# Editing a nanobody against a Spirosoma DUF1801 protein

The target is a DUF1801 domain-containing protein from Spirosoma.

Target sequence: MTVDDYINQQPADLQRILRWLRKIIVSSDPSIREKIAWQIPVFTFRQVNVMYLNVVRGRRGLPPDVIIELAFMAGHHLPDELGMLMSAGRKQVRSLPIRGVDDPEADIVRTYIQEALLLIENRHGE

Starting nanobody, numbered sequentially along the chain: QVQLVESGGGSVQAGGSLRLSCAASGNTSGILEMGWFRQGPGKEREGVASIFTFIGRTYYTDSVKGRFTISQDNAKNTIYLQMNSLKPEDTAMYFCAGLVFDPGSDSDKGEIEYWGRGTQVTVSS

The predicted pose of the binder on its target:
């Protein structure tokens, strides 16, 4: 299964949101690669799993208007001055809740992605 | 499922060195963090050292800083604990632990802790 196959299997409204997110992610750096793992789209940078997309519409414990999460696998290390990342009881993973196309705005999405890529670039940098 | 297998424990005189290994097997692509805990006689289990495997950032409890070094071999899904200048108070059962990404339909099950069976380290005066 490819990421295209995953997206094409979703309802039309989710397809639009997922394609929008995928484009922002892939355009953030030419070294980003995509795959299906754990039955969801996973994005790697320099061979490291960095982030994933998951459909969370209707999940208990989340606001009903949150449709998709853009999750960062080392998210607890990310700066979050805007306070937009959610832990949902996870120790390390943090997610940016997505409510629709351009919600949050693309520049906000891109900013969190760039910070996640910097974590990988600066590995061992304490 | 992930399995963690420790090795390298044993007995040593104070001032000596030991190197512990922990090999992870199974669905290891989701490992977020690996580390070492220990439980000494009459004490509660405490964290010793850990490594955030994605970014290589490390943590050490104060009592081992400068003496212990955690490292990883990402190709083998293995972490190591080099223990130098060992003291009798380092005597403990040492456990490998791993935090593993395991997404499901429920968000509270997105991360699972796995534990090894432990390896004994004994430091004599």
């Amino acid at each position: 299964m490819t990421v295209d196959d995953y997206i094409n299997q979703q309802p039309a409204d989710l397809q639009r949101i997922l394609r929008w997110l995928r484009k922002i992610i892939v355009s953030s750096d030419p070294s980003i690669r995509e795959k299906i793992a754990w039955q969801i789209p996973v994005f790697t940078f320099r061979q490291v799993n960095v982030m994933y997309l998951n459909v969370v519409r209707g999940r208990r414990g989340l606001p009903p208007d949150v449709i998709i999460e853009l999750a960062f696998m080392a998210g607890h290390h990310l700066p979050d001055e805007l306070g937009m990342l959610m832990s949902a009881g996870r120790k390390q993973v943090r997610s940016l809740p997505i409510r629709g196309v351009d919600d949050p705005e693309a520049d906000i999405v891109r900013t969190y992605i760039q910070e996640a890529l910097l974590l990988i670039e600066n590995r061992h940098g304490e | 499922q992930v399995q963690l297998v420790e090795s390298g424990g044993g007995s040593v005189q104070a001032g000596g060195s030991l190197r512990l290994s922990c090999a992870a097997s199974g669905n290891t692509s989701g490992i977020l963090e690996m580390g070492w805990f220990r439980q000494g006689p009459g004490k509660e289990r405490e964290g010793v050292a850990s490594i955030f495997t994605f970014i290589g950032r490390t943590y050490y409890t104060d009592s081992v800083k400068g003496r212990f070094t955690i490292s990883q071999d990402n190709a083998k899904n293995t972490i190591y604990l080099q223990m130098n200048s060992l003291k009798p108070e380092d005597t403990a059962m040492y456990f490998c632990a791993g935090l593993v990404f395991d997404p499901g339909s429920d968000s509270d099950k997105g991360e699972i802790e796995y534990w090894g069976r432990g390896t004994q380290v004994t430091v004599s005066s």

All structures and binding outcomes here are computed predictions, and none has been measured experimentally.

Trial 1. Problem: The binder's Leu32, in CDR1, rests on target Met73 and Gln92, while its Phe52, in CDR2, lies against target His76, His77 and Gln92. What comes of changing leucine 32 to phenylalanine and phenylalanine 52 to isoleucine? Solution: Predicted affinity falls sharply, and the starting design remains the baseline. No reliable bound structure emerges. Crowding at position 32 or losing the ring beside the histidines could each be responsible.

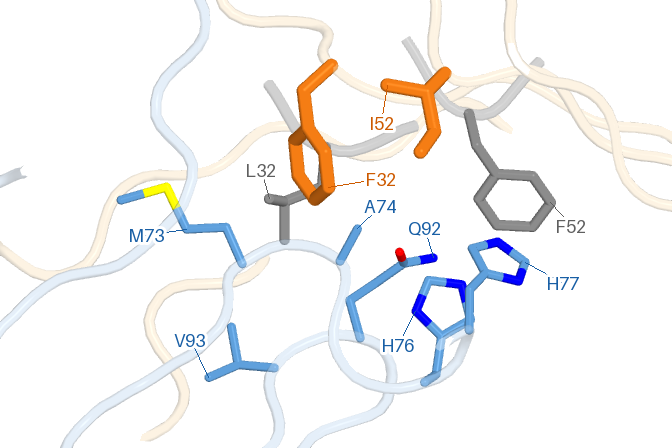
Leucine 32 to phenylalanine and phenylalanine 52 to isoleucine near target Met73, His76, His77 and Gln92, with old side chains gray, new ones orange and target residues blue. The close-ups each come from a single predicted structure, whose polar contacts are dashed; a bond that most other predictions lack is treated as absent in the text.

Trial 2. Problem: The binder's Ser29, in CDR1, only grazes target Trp38 and Asn49, and its Gly110, in CDR3, has no lasting contact. What about serine 29 to aspartate with glycine 110 to aspartate? Solution: The pair is predicted to be beneficial, and both edits enter the baseline. Asp29 forms a salt bridge with target Lys35, hydrogen bonds to Asn49 and leans on Trp38. Asp110 pairs with target Arg90, although the target's negative Glu69 is close. Charge pairing probably helps, but neither edit can be credited alone.

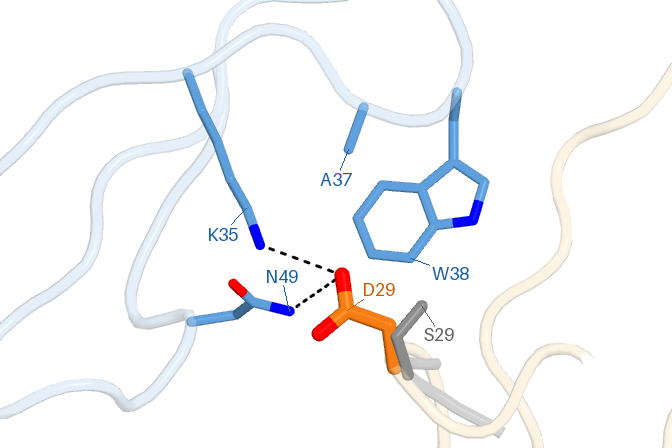
Serine 29 to aspartate, with target Lys35, Trp38 and Asn49.

Trial 3. Problem: Binder Asp29 engages target Lys35, Trp38 and Asn49, and Phe101 in CDR3 nestles against target Trp38, Tyr52 and Met73. How do aspartate 29 to glutamate and phenylalanine 101 to methionine fare? Solution: The variant is a poorer predicted binder and is dropped. Both new residues keep the same partners, and binder Pro103 reaches target Ile40, but the backbone hydrogen bond between position 29 and target Asn49 disappears. That loss, or having a flexible chain where a ring met aromatic neighbors, may explain the decline.

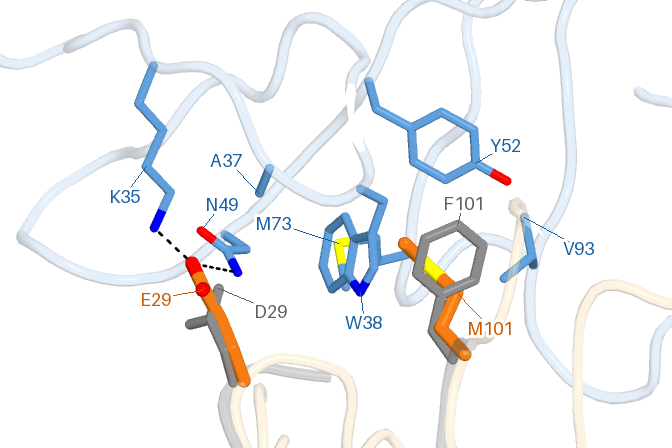
Aspartate 29 to glutamate and phenylalanine 101 to methionine, with target Lys35, Trp38, Asn49, Tyr52 and Met73.

Trial 4. Problem: Ile55 in CDR2 touches target His77, Leu119 and Arg123 and shares a backbone hydrogen bond with His124. Glu111 in CDR3 lies along target Arg90 and Lys91 and hydrogen bonds to the backbone of Lys91, Gln92 and Val93. What follows from isoleucine 55 to leucine and glutamate 111 to arginine? Solution: Computed binding goes down steeply, so the baseline stands. The binder cannot be placed with confidence. Arginine cannot accept hydrogen bonds as glutamate does, a plausible cause, though the leucine may contribute.

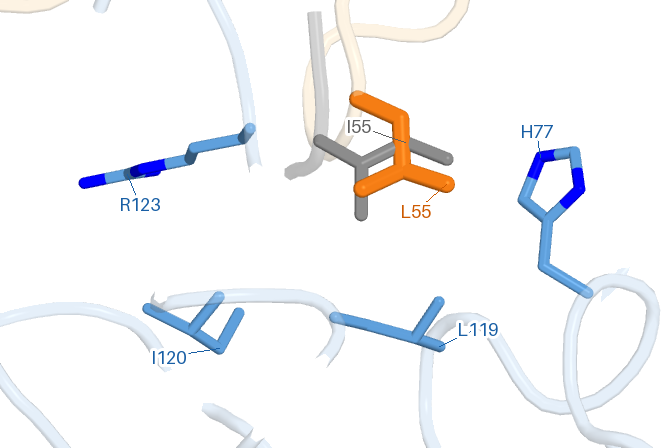
Isoleucine 55 to leucine, with target His77, Leu119 and Arg123.

Trial 5. Problem: Gly30 in CDR1 brushes target Trp38, which binder Phe101 contacts along with target Tyr52 and Met73. What do glycine 30 to valine and phenylalanine 101 to tryptophan do? Solution: This is expected to be a much weaker binder, and neither edit is kept. There is no dependable complex to inspect, but two larger residues may overcrowd the area around target Trp38.

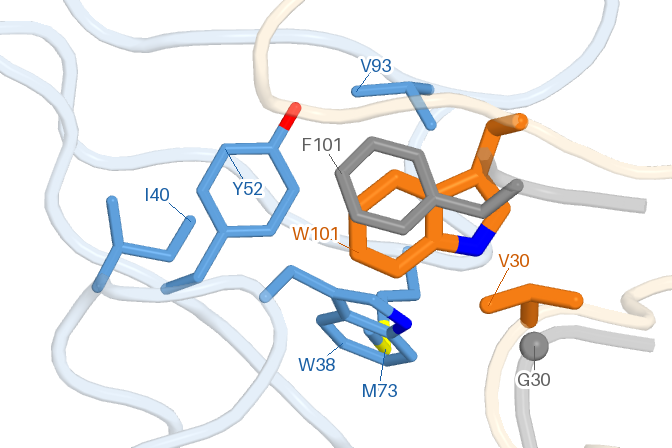
Glycine 30 to valine and phenylalanine 101 to tryptophan, with target Trp38, Tyr52 and Met73.

Trial 6. Problem: The binder's Phe101 ring sits among target Trp38, Tyr52 and Met73. What is the effect of phenylalanine 101 to tyrosine alone? Solution: The edit is predicted to be strongly deleterious and is discarded. The bound arrangement becomes uncertain. Tyrosine adds only a hydroxyl, which suggests that this largely nonpolar site accommodates the extra length or polarity poorly.

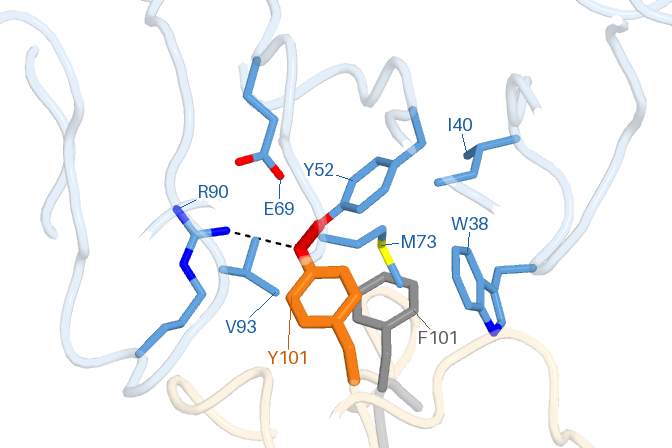
Phenylalanine 101 to tyrosine, with target Trp38, Tyr52, Met73 and Arg90.

Trial 7. Problem: Glu113 in CDR3 makes a salt bridge with target Lys91. What happens when glutamate 113 to glutamine removes its charge? Solution: The edit is predicted to be neutral, and the baseline keeps glutamate. Gln113 has no persistent target contact, but binder Glu33 now pairs with target Lys91, which may compensate.

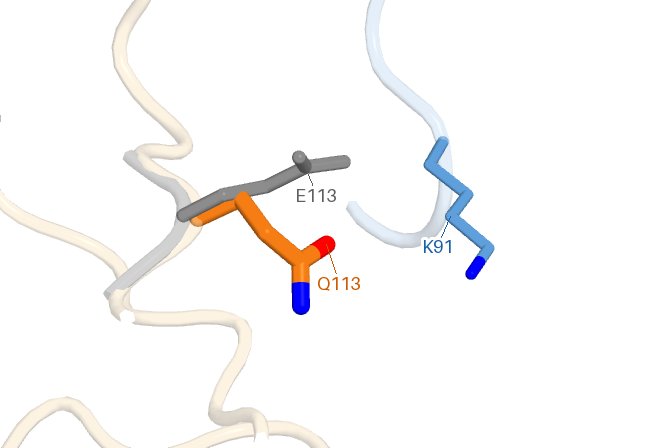
Glutamate 113 to glutamine, with target Lys91.

Trial 8. Problem: Phe54 in CDR2 presses on target Val48, Asn49 and Met73. How does phenylalanine 54 to isoleucine compare? Solution: Predicted affinity rises, and Ile54 joins the baseline. It retains target Val48 and Met73 and trades Asn49 for Ala74, while binder Ile55 lets go of target Arg123. A compact, branched side chain seems to fit this hydrophobic patch better than a broad ring.

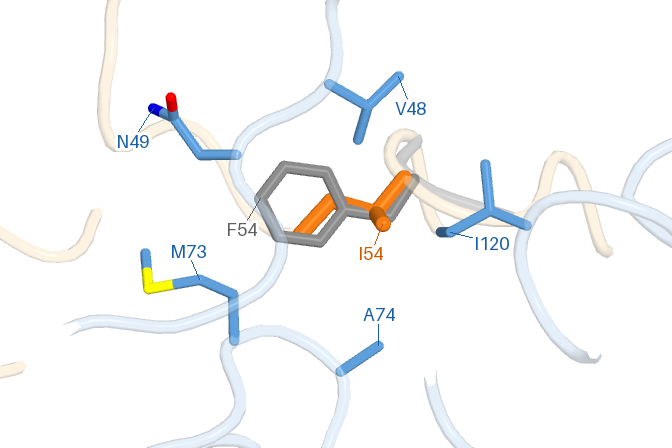
Phenylalanine 54 to isoleucine, with target Val48, Asn49, Met73 and Ala74.

Trial 9. Problem: Binder Gly30 skims target Trp38, and binder Phe52 meets target His76, His77 and Gln92. What results from glycine 30 to tyrosine with phenylalanine 52 to glutamine? Solution: The variant is a far poorer predicted binder, leaving the baseline unchanged. It finds no convincing position on the target. Added bulk at position 30 and a polar replacement for the ring at 52 are both possible causes.

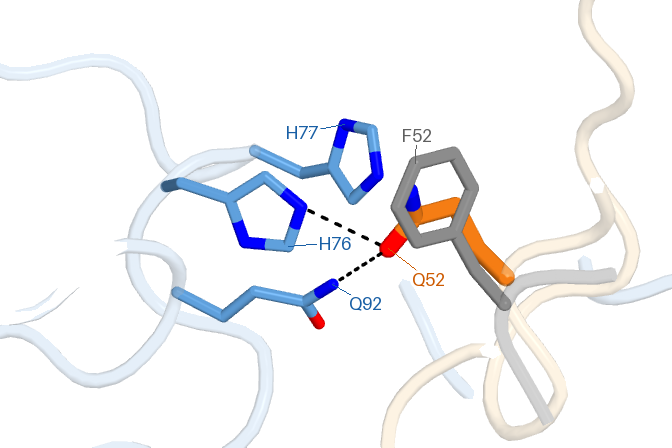
Phenylalanine 52 to glutamine, with target His76, His77 and Gln92.

Trial 10. Problem: With binder Phe52 still against target His76, His77 and Gln92, what does phenylalanine 52 to leucine do by itself? Solution: Computed binding goes down, so phenylalanine stays. Leu52 reaches only target His77. Contacts also shift elsewhere: binder Phe101, for example, leaves target Trp38 and picks up Arg90. Hydrophobicity alone appears insufficient at position 52, where a flat ring can span both histidines.

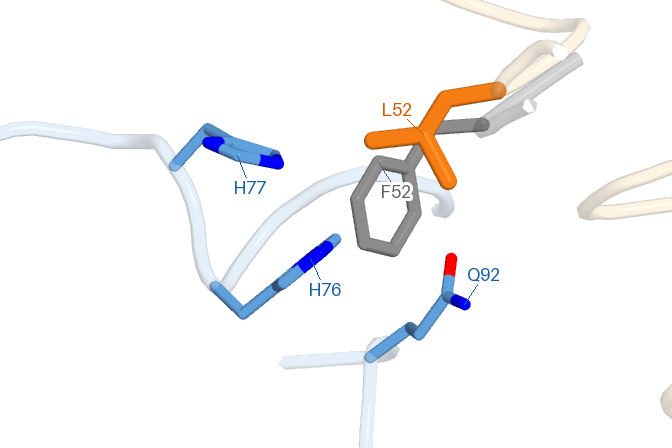
Phenylalanine 52 to leucine, with target His76, His77 and Gln92.

Trial 11. Problem: Leu99 in CDR3 rests against target Lys91 and Gln92. What does the shortening edit leucine 99 to valine bring? Solution: Predicted affinity is about the same, and the edit is not adopted. Val99 makes no sustained contact, and binder Phe101 and Glu111 lose some of theirs. However, binder Asp29 gains target Ala37, and binder Ile54 gains target Ile120 and a backbone hydrogen bond to Arg123. These shifts may cancel out.

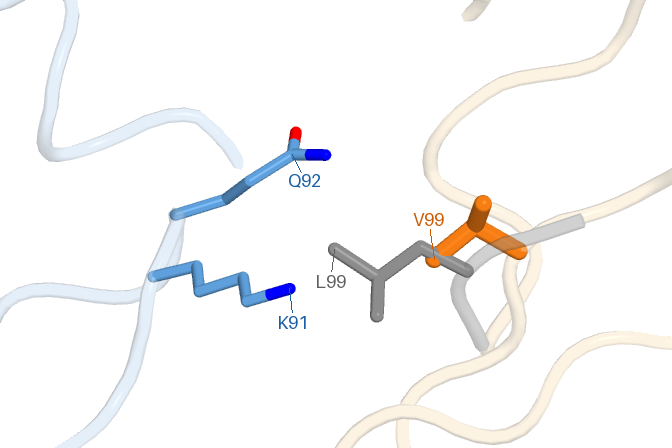
Leucine 99 to valine, with target Lys91 and Gln92.

Trial 12. Problem: Thr58 in CDR2 has no regular target partner, while Pro103 in CDR3 touches target Trp38. How do threonine 58 to tyrosine and proline 103 to valine fare? Solution: The result is expected to be a stronger binder and becomes the baseline. Tyr58 also lacks a partner, but Val103 covers target Trp38 and Ile40. The backbone of binder Gly104 now hydrogen bonds to target Arg59, and binder Asp108 meets target Ala88 and Gly89. Removing proline may let CDR3 settle closer, although the edits are not tested separately.

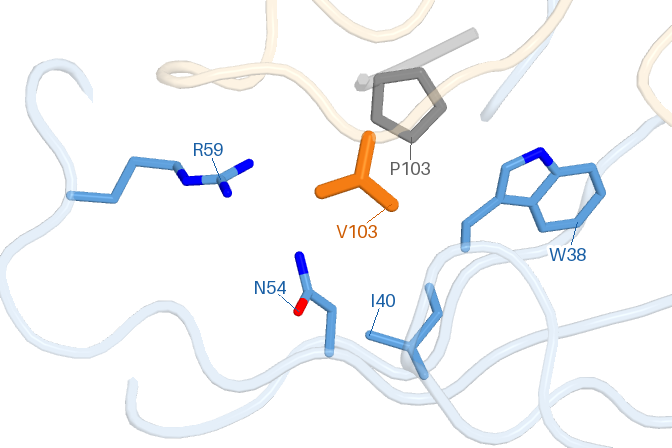
Proline 103 to valine, with target Trp38, Ile40 and Arg59.

Trial 13. Problem: Binder Phe101 contacts target Trp38, Tyr52 and Met73, and binder Glu111 holds the target backbone from Lys91 to Val93. What about phenylalanine 101 to threonine with glutamate 111 to tryptophan? Solution: Predicted affinity falls a long way, and both edits are set aside. No trustworthy complex forms, plausibly because the pair removes both an aromatic ring and a hydrogen-bonding carboxylate.

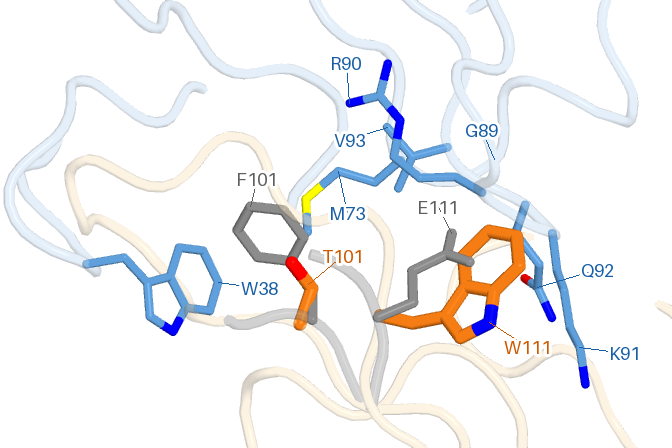
Phenylalanine 101 to threonine and glutamate 111 to tryptophan, overlaid on the baseline's pose, with target Trp38, Met73 and Arg90 through Val93.

Trial 14. Problem: Binder Asp102 lightly touches target Trp38, next to binder Phe101 on target Trp38, Tyr52 and Met73. What happens with phenylalanine 101 to tyrosine plus aspartate 102 to valine? Solution: The combination is predicted to be highly deleterious, and the baseline holds. Its placement is too uncertain to read contacts from. Given trial 6, the tyrosine may be sufficient cause.

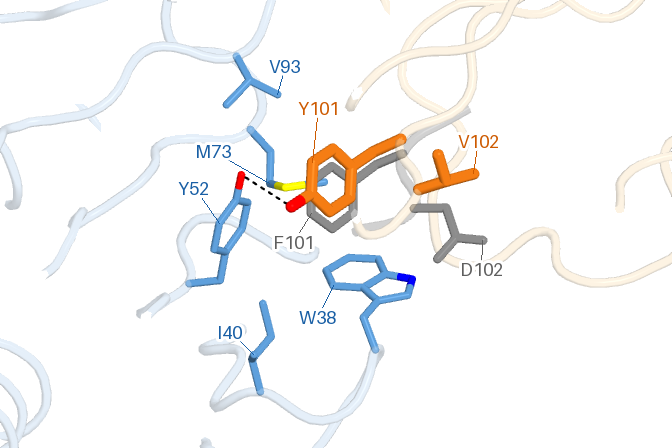
Phenylalanine 101 to tyrosine and aspartate 102 to valine, with target Trp38, Tyr52 and Met73.

Trial 15. Problem: Ile112 in CDR3 has no consistent contact, whereas binder Phe101 has target Trp38, Tyr52 and Met73. How does phenylalanine 101 to tyrosine behave alongside isoleucine 112 to phenylalanine? Solution: Computed binding goes down markedly, and neither edit carries forward. The binding geometry is unresolved. Tyrosine is again the likely cause, obscuring any effect at position 112.

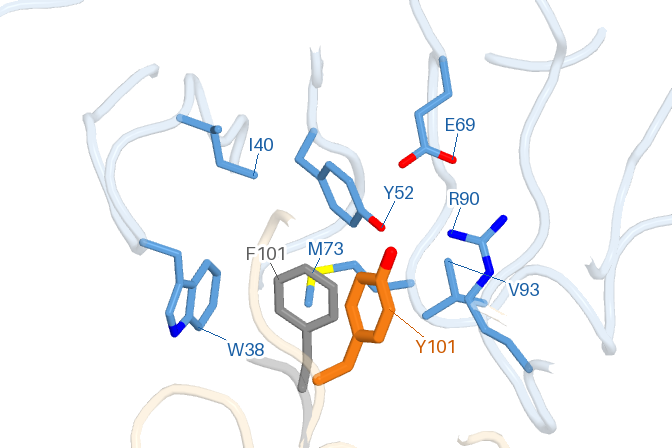
Phenylalanine 101 to tyrosine, overlaid on the baseline's pose, with target Trp38, Tyr52, Met73 and Arg90.

Trial 16. Problem: Binder Phe101 still lies on target Trp38, Tyr52 and Met73, but the baseline has changed since trial 6. What does phenylalanine 101 to tyrosine alone do now? Solution: It gives a much poorer predicted binder and is not kept. Tyr101 retains the old partners, adds target Arg90 and Val93, and hydrogen bonds to Trp38, Tyr52 and Arg90. Binder Asp29 loses target Trp38, and binder Leu99 loses target Lys91. These contacts do not explain so large a fall, though burying a hydroxyl may cost more than its bonds repay.

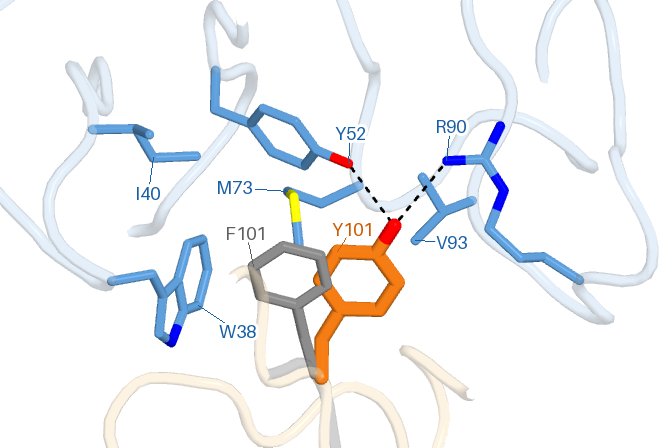
Phenylalanine 101 to tyrosine, with target Trp38, Tyr52, Arg90 and Val93.

Trial 17. Problem: Binder Asp110 forms salt bridges with target Arg59 and Arg90 near Glu69, while binder Phe101 sits on target Trp38, Tyr52 and Met73. What follows from phenylalanine 101 to tyrosine with aspartate 110 to glycine? Solution: A far weaker binder is expected, so the baseline stays. Tyr101 hydrogen bonds to target Tyr52 and Arg90 but leaves Trp38. Gly110 loses the salt bridges, and binder Gly104 and Asp108 lose their backbone bonds to the target. CDR3 probably loosens, but tyrosine alone already causes a large predicted fall, so the glycine's share is unclear.

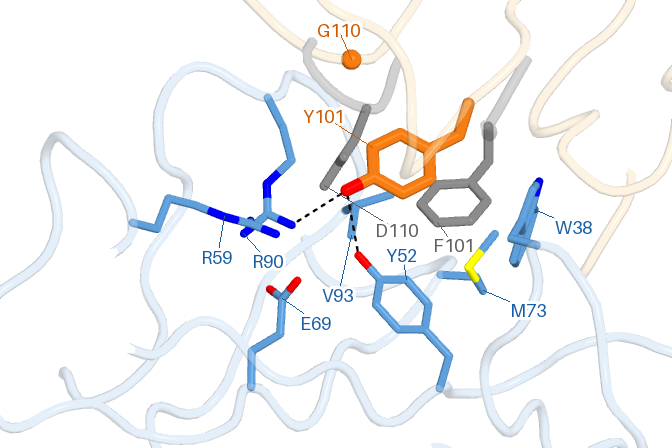
Phenylalanine 101 to tyrosine and aspartate 110 to glycine, with target Tyr52, Arg59, Glu69 and Arg90.

The best design is the baseline from trial 12, carrying Asp29, Ile54, Tyr58, Val103 and Asp110. It is a far better predicted binder than the start, with a confidently modelled interface.

Final sequence: QVQLVESGGGSVQAGGSLRLSCAASGNTDGILEMGWFRQGPGKEREGVASIFTIIGRYYYTDSVKGRFTISQDNAKNTIYLQMNSLKPEDTAMYFCAGLVFDVGSDSDKDEIEYWGRGTQVTVSS

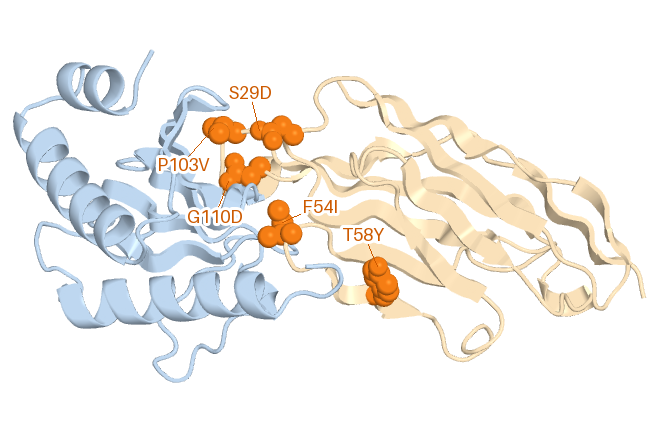
The whole final complex, with the target pale blue, the binder pale orange and side chains that differ from the start as orange spheres.

The predictions favor a binder with phenylalanine at 101, against target Trp38, Tyr52 and Met73, and another at 52, across target His76 and His77. At binder position 54 they prefer the smaller isoleucine, beside target Val48 and Ala74. Valine at 103 appears to suit target Trp38 and Ile40, though it arrives together with binder Tyr58.

Around this nonpolar core, the predictions favor acidic binder residues, on evidence from paired edits: Asp29 facing target Lys35, Asp110 facing target Arg59 and Arg90, and Glu111 holding the target backbone from Lys91 to Val93. Binder positions 99 and 113 tolerate the conservative edits tried.

The clearest edits to avoid in the binder are tyrosine at 101, despite its added hydrogen bonds, and leucine at 52. Enlarging Gly30 or Leu32, or replacing Ile55 or Glu111, also warrants caution, although those large predicted losses all involve a second edit.